Engineer: The site on this bacterial CBS domain-containing protein mixes exposed aromatic rings and strand backbone with charged side chains. How does a minibinder cover the greasy parts while satisfying the polar ones?

The target sequence is: MRVDFERLDRMPSVKVAMTPFPFCVDADAPLSDARAMMVEHGIHHLPVTEGDRLVGVISGREVALGTAISSVRDPAREPRIRDACVLHAYVVEDTAPLDEVVLHMAEERLGSALVVRRGKLVGVFTVTDACRHLGQWLRGRFGGPLDDEVA

The starting binder is: MRKIELKGFSLTMKREKEEDDGYYYLGFEFEDPNGKKFYRPTIAEEEEVEEYEQIMIDFFEEWVERKLQ

Folding the sequences together gives this model.
Amino acid sequence: MRVDFERLDRMPSVKVAMTPFPFCVDADAPLSDARAMMVEHGIHHLPVTEGDRLVGVISGREVALGTAISSVRDPAREPRIRDACVLHAYVVEDTAPLDEVVLHMAEERLGSALVVRRGKLVGVFTVTDACRHLGQWLRGRFGGPLDDEVA
Amino acid sequence: MRKIELKGFSLTMKREKEEDDGYYYLGFEFEDPNGKKFYRPTIAEEEEVEEYEQIMIDFFEEWVERKLQ
């Protein structure tokens, strides 16, 4: 999806630039399911939900740490995602101004923002999304090998 | 709520209308033959709902095909 930043009359919300349909997993699923999802879909961070509500995020680091700790403390018990997920992440409402989200991510060195509407996960906005939008805008503004467009 | 089954895999789709603003919360639950699940939710305007559901149906069919490859 491409956003034409030069045609906007006002600051867009993060909803306009986000990736919809984020992959996510239930907090009560086995911890190993999170690793499998990351490998299968080539993703590094998974939002964690209880029903419709966002409750945390988990990465490969948390999976590895949670697996190691569980194997020492209770090797017979299969650890769950809630046992290892972090309870805070950078979360924004879908109406949040896009410039505020992008600059906050840069200042705090964050790879992504989780996008919610009234506590329900609806999307993700990543540094990759930001780079793609910037690259597409630059190409449109300054032209590629086959096309020299003026805004 | 709708459920689509294909070769032991399933996709369950739901839509919940948000009061007073014309948006729908769309939920898509994917399950493989071993019972492993994941979710892909989003929000949609009313005119986007059918298109968004079709996008997830297309993803489901491609996912199943890839897993059986």

Analyst: All structures and binding outcomes here are computed, and none is measured. Initially, binder residues 39 to 42 hydrogen-bond to the backbone of target Phe21, Cys24 and Val122. The binder's helix covers target Phe21 and Phe23, and its acidic residues meet target Arg117 and Lys120.

Engineer: The first trial is T42L, in the binder's fifth strand. What happens?

Analyst: It is expected to hurt greatly. Binder Thr42 rests against target Pro20 and Phe21 and hydrogen-bonds to the backbone of Val122. With leucine, the complex cannot be modelled reliably. The missing hydroxyl or the extra bulk could be responsible.

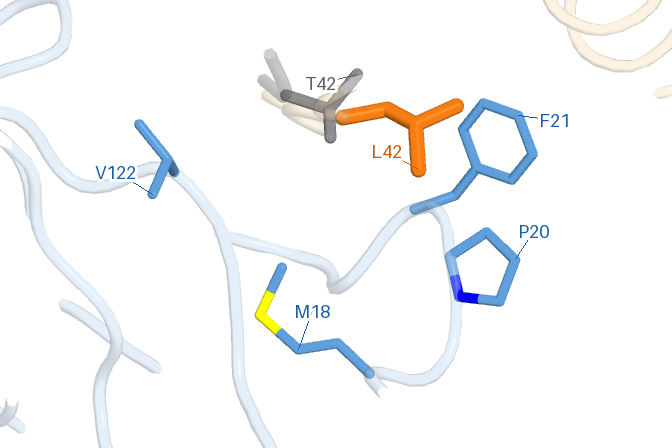
T42L near target Met18, Pro20, Phe21 and Val122, with the old side chain gray, the new one orange and target residues blue. These views use one predicted model apiece and draw its polar contacts as dashes; the description keeps to bonds found in a majority of the models.

Engineer: What about P41D+M56Q, in a loop and the helix?

Analyst: The pair is inferior by the score. Binder Pro41 has a backbone hydrogen bond to target Phe21 and nestles against Pro22, Cys24 and Leu121. Aspartate trades these for a salt bridge to target Lys120, which loses binder Glu16 and Glu18 as the pose shifts. Binder Gln56 still touches target Phe21. I suspect the lost proline, but neither replacement is isolated.

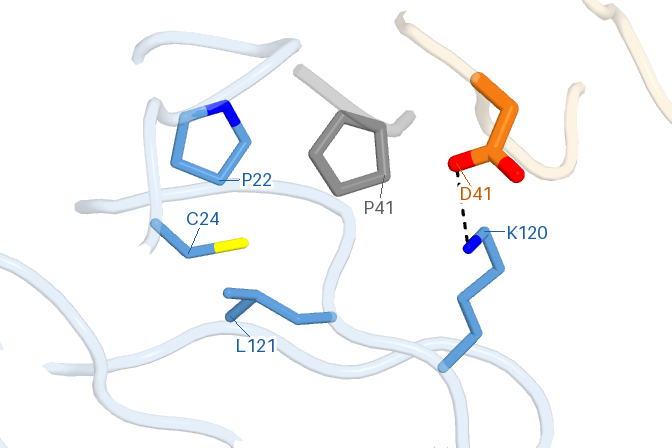
P41D with target Pro22, Cys24, Lys120 and Leu121.

Engineer: And D21E, in another loop?

Analyst: The prediction is essentially unchanged. Binder Asp21 forms a salt bridge with target Arg117, which the longer glutamate only grazes. Contacts gained elsewhere may compensate. The starting design remains the incumbent, our best so far.

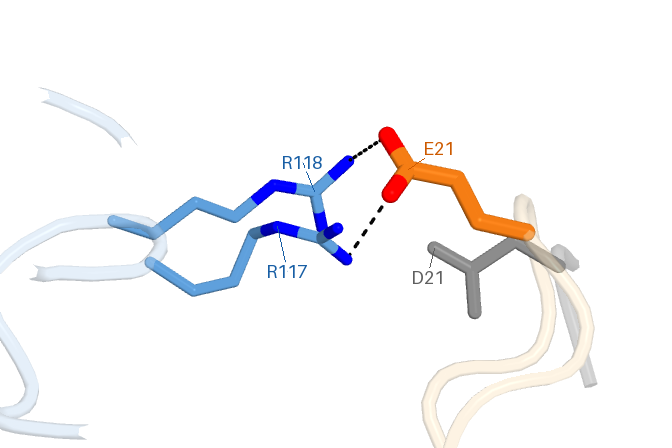
D21E beside target Arg117 and Arg118.

Engineer: How does Y39Q fare, in the fourth strand?

Analyst: It is computed to be favorable and becomes the incumbent. Binder Tyr39 lies across target Cys24, Val25 and Asp26. Glutamine keeps only the backbone hydrogen bond to Cys24, while binder Ile55 gains contact with target Phe21. Perhaps shedding the ring lets the binder settle better.

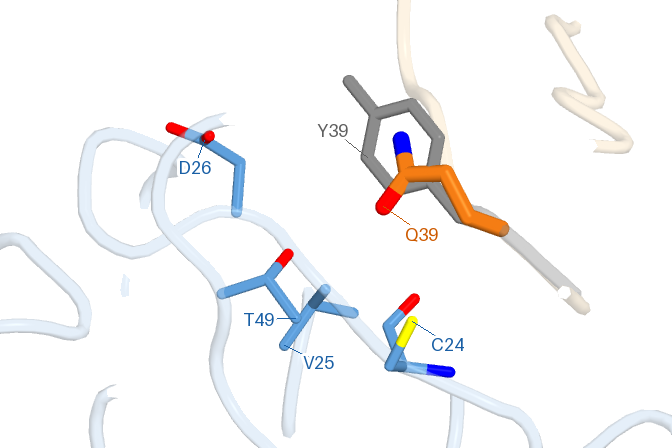
Y39Q with target Cys24, Val25, Asp26 and Thr49.

Engineer: Then Q39V, at the same position?

Analyst: Valine is expected to hurt, so glutamine stays. The backbone bond persists and valine leans on target Cys24, but binder Ile55 leaves target Phe21. Nonpolar packing here may come at the expense of fit elsewhere.

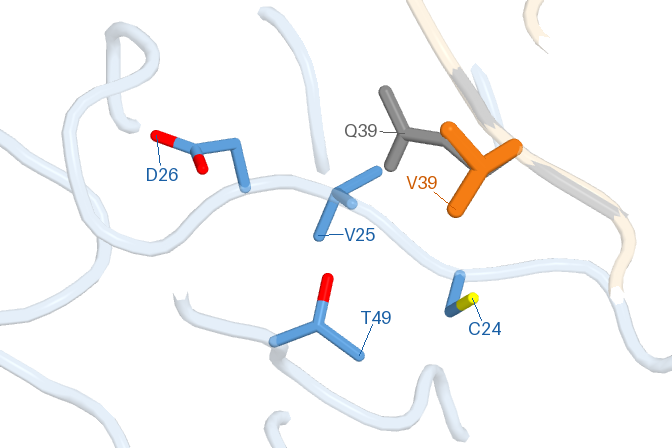
Q39V with target Cys24, Val25, Asp26 and Thr49.

Engineer: What does F59M+K67H do in the helix?

Analyst: It is far inferior by the score. Binder Phe59 touches target Phe23 and His41, whereas methionine finds no lasting partner. Binder His67 hydrogen-bonds to target Glu40 but lacks lysine's salt bridge. More distant bridges to target Arg117 and Lys120 also disappear. Either replacement, or both, could loosen the complex.

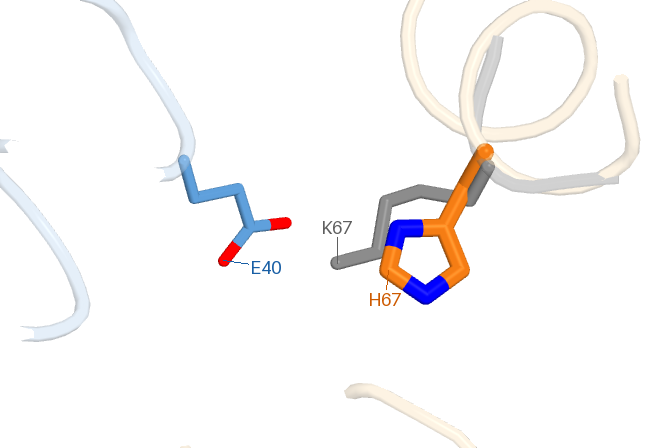
K67H near target Glu40, with the old binder laid onto the new pose.

Engineer: What follows from E18D+Q39S, in the second and fourth strands?

Analyst: This is expected to help, and both enter the incumbent. Binder Glu18 by now only skims the target's basic patch, while aspartate forms salt bridges with target Arg117 and Arg118. Binder Ser39 retains the backbone bond to target Cys24. Better charge pairing is plausible, but the credit cannot be divided.

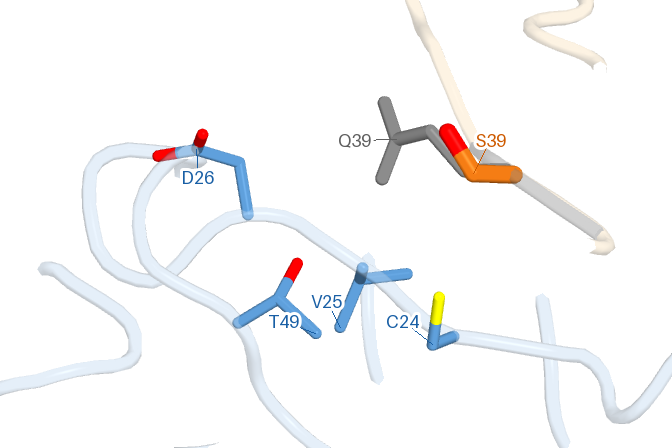
Q39S with target Cys24, Val25, Asp26 and Thr49.

Engineer: Does S39T alter anything?

Analyst: The score finds it about equal, and serine stays. Threonine makes the same backbone bond to target Cys24. It branches like valine, so branching alone seems not to explain valine's result.

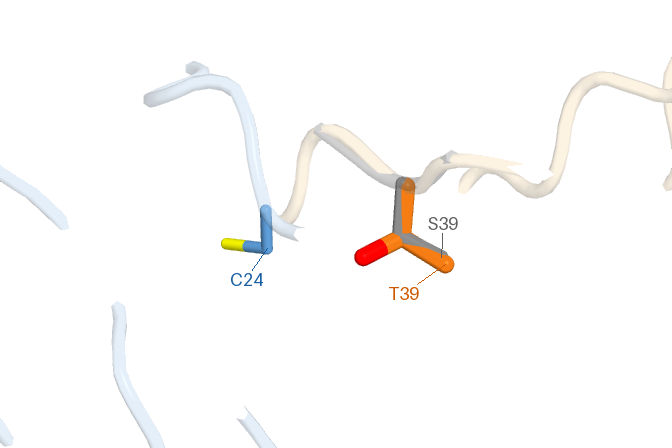
S39T beside target Cys24.

Engineer: And K36V, earlier in that strand?

Analyst: It is computed to be neutral and is not kept. Both lysine and valine touch target Asp33. The lysine forms no salt bridge there, which may be why its charge is dispensable.

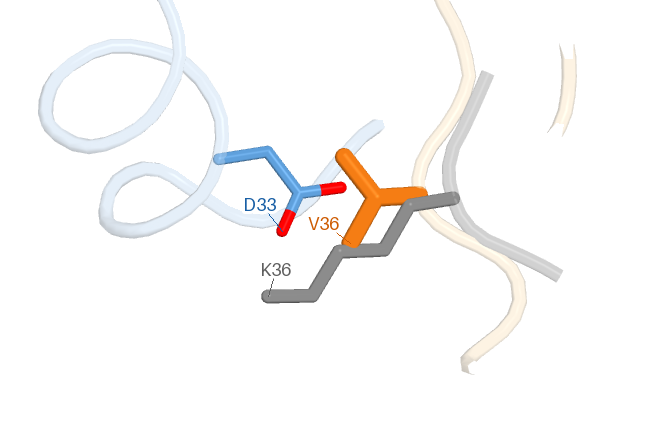
K36V beside target Asp33.

Engineer: How about K14R+F28E, in the second and third strands?

Analyst: Together they are expected neither to help nor to hurt, so the incumbent stands. Arginine preserves binder Lys14's salt bridge with target Asp52. Glutamate still touches target Phe21, as binder Phe28 does, although binder Ile55 loses that contact. A ring appears optional at position 28.

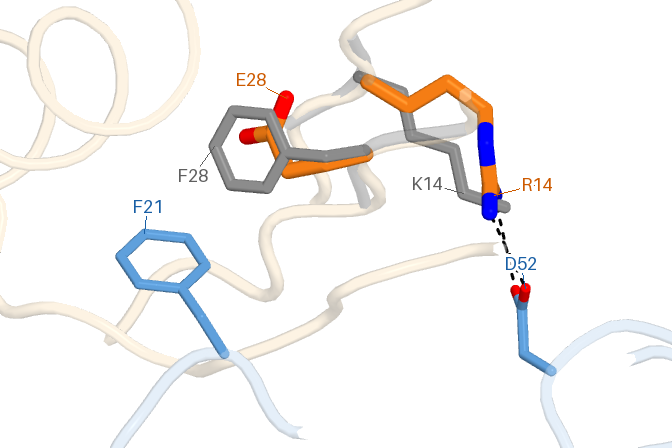
K14R+F28E with target Phe21 and Asp52.

Engineer: What of K37Q+F59Y, in the fourth strand and the helix?

Analyst: The pair comes out level and is set aside. Binder residue 37 only brushes target Val25 either way. Binder Tyr59 loses target His41 but keeps a ring against Phe23, which may be the contact that matters.

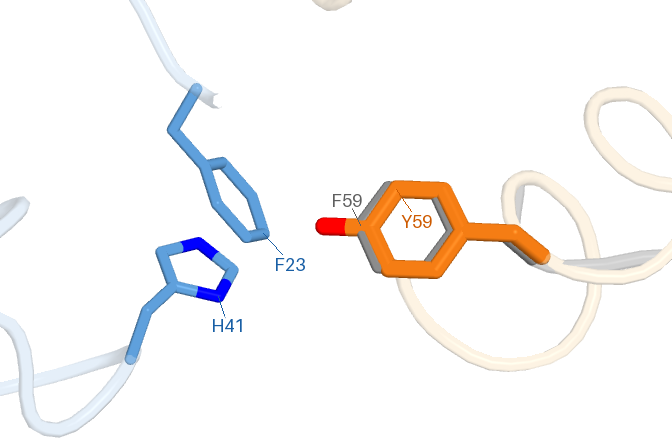
F59Y with target Phe23 and His41.

Engineer: And E16R+D18F, both in the second strand?

Analyst: No real change is predicted, and neither is adopted. Binder Glu16 pairs with target Lys120 but sits near the like-charged Asp52; arginine instead faces a like charge in Lys120. Binder Phe18 swaps aspartate's salt bridges for packing against target Arg117 and Lys120. That packing may offset the losses, so these bridges look replaceable.

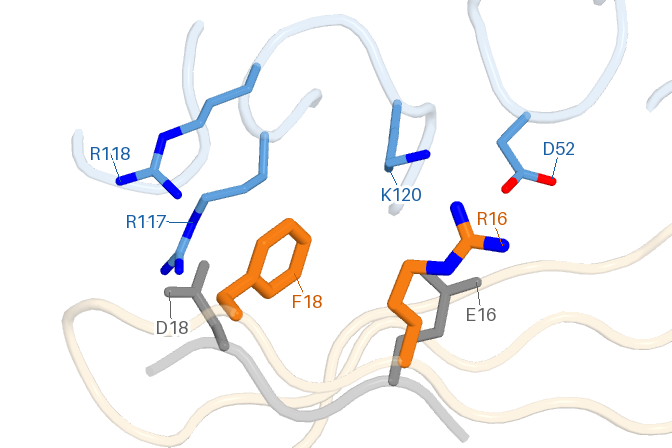
E16R+D18F with target Asp52, Arg117, Arg118 and Lys120.

Engineer: What if S39G removes that side chain altogether?

Analyst: Glycine is computed to be about as favorable as serine, which stays. The backbone bond to target Cys24 survives, though binder Arg40 loses touch with target Pro22. Position 39 seems to work mainly through its backbone.

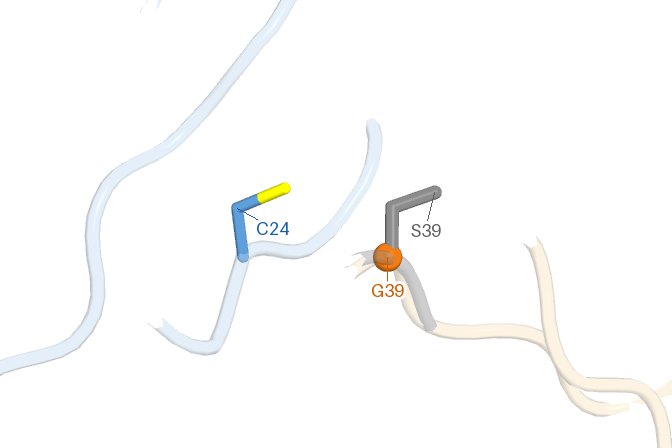
S39G beside target Cys24.

Engineer: How does Y52I do in the helix?

Analyst: It is computed to be unfavorable. Isoleucine still meets target Phe21, but binder Ile55 loses that ring and binder Arg40 loses target Pro22. The broader tyrosine probably supports the surrounding packing.

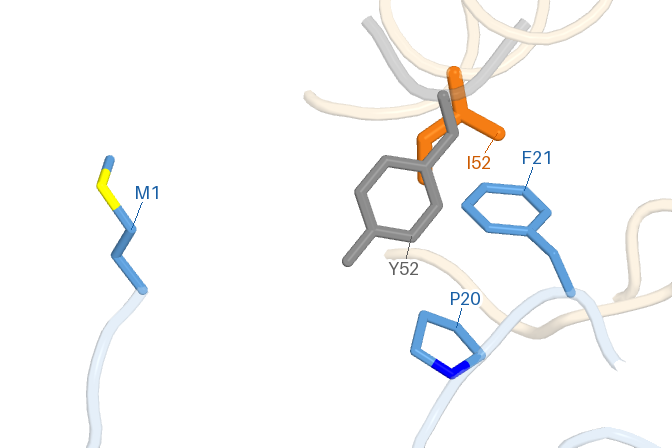
Y52I with target Met1, Pro20 and Phe21.

Engineer: What about D21E+R40F, both in loops?

Analyst: A large loss is expected. In the incumbent, binder Asp21 pairs with target Lys15 and Arg117. Binder Arg40 hydrogen-bonds to the backbone of target Phe21 and lies along Phe21, Pro22 and Phe23. The variant yields no dependable pose. Since D21E alone is neutral in the starting design, suspicion falls on phenylalanine, whose side chain cannot donate a hydrogen bond.

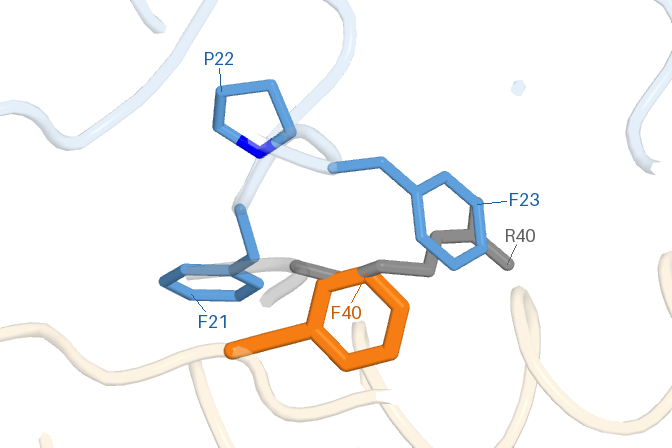
R40F with target Phe21, Pro22 and Phe23.

Engineer: And R66Y, near the end of the helix?

Analyst: By the score it is neither superior nor inferior, and arginine stays. Binder Arg66 hardly reaches target His41, while tyrosine rests on target Glu40. This peripheral contact apparently adds little.

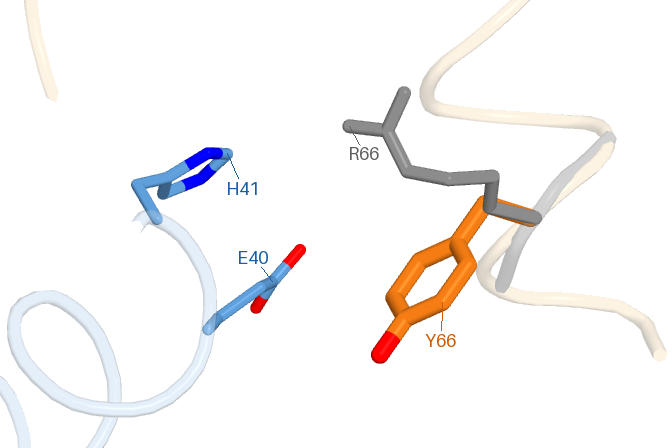
R66Y with target Glu40 and His41.

Engineer: What does P41M do in the loop?

Analyst: It is expected to hurt. Methionine keeps proline's backbone bond to target Phe21 and its contacts with Cys24 and Leu121, and also reaches target Thr49 and Asp52. However, binder Lys14 and Tyr25 lose their polar bonds to Asp52, and binder Asp18 loses its bridge to target Arg117. Compact, rigid proline may suit this spot better than either methionine or aspartate.

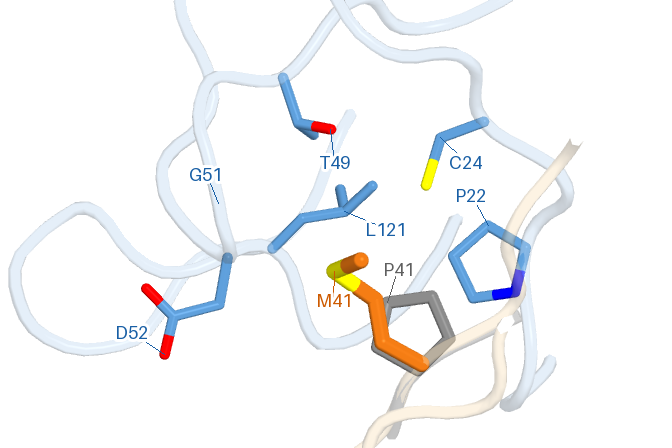
P41M with target Pro22, Cys24, Thr49, Gly51, Asp52 and Leu121.

Engineer: Which design is best overall?

Analyst: The one carrying E18D+Y39S relative to the start. It is far superior to the start by the score, and its interface is predicted with confidence.

Its sequence is: MRKIELKGFSLTMKREKDEDDGYYYLGFEFEDPNGKKFSRPTIAEEEEVEEYEQIMIDFFEEWVERKLQ

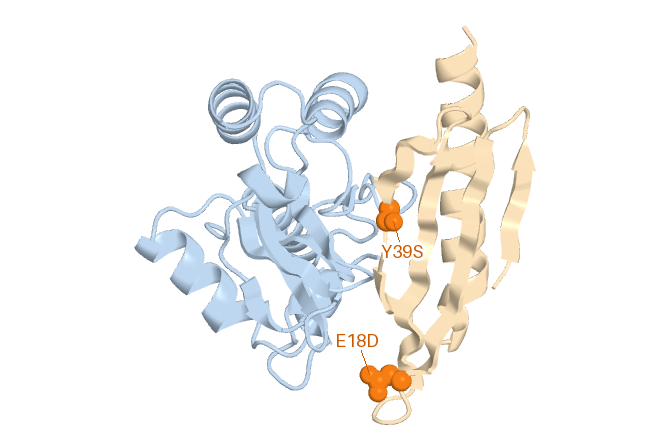
The final complex, with the target pale blue, the binder pale orange and side chains that differ from the start as orange spheres.

Engineer: So what does this target want from a binder?

Analyst: The predictions favor an interface centered on binder positions 39 to 42, bonded to the backbone of target Phe21, Cys24 and Val122. Position 39 does well with serine, threonine or glycine, while tyrosine and valine trail glutamine. Keep proline at 41, threonine at 42 and, on less direct evidence, arginine at 40.

In the helix, they favor tyrosine at 52 against target Phe21. Paired replacements also suggest an aromatic ring at 59 against target Phe23, and lysine at 67 opposite target Glu40. Acidic binder residues suit target Arg117, Arg118 and Lys120, but that edge tolerates alternatives. Avoid large hydrophobic replacements in the central segment, where even added contacts can accompany weaker predicted binding.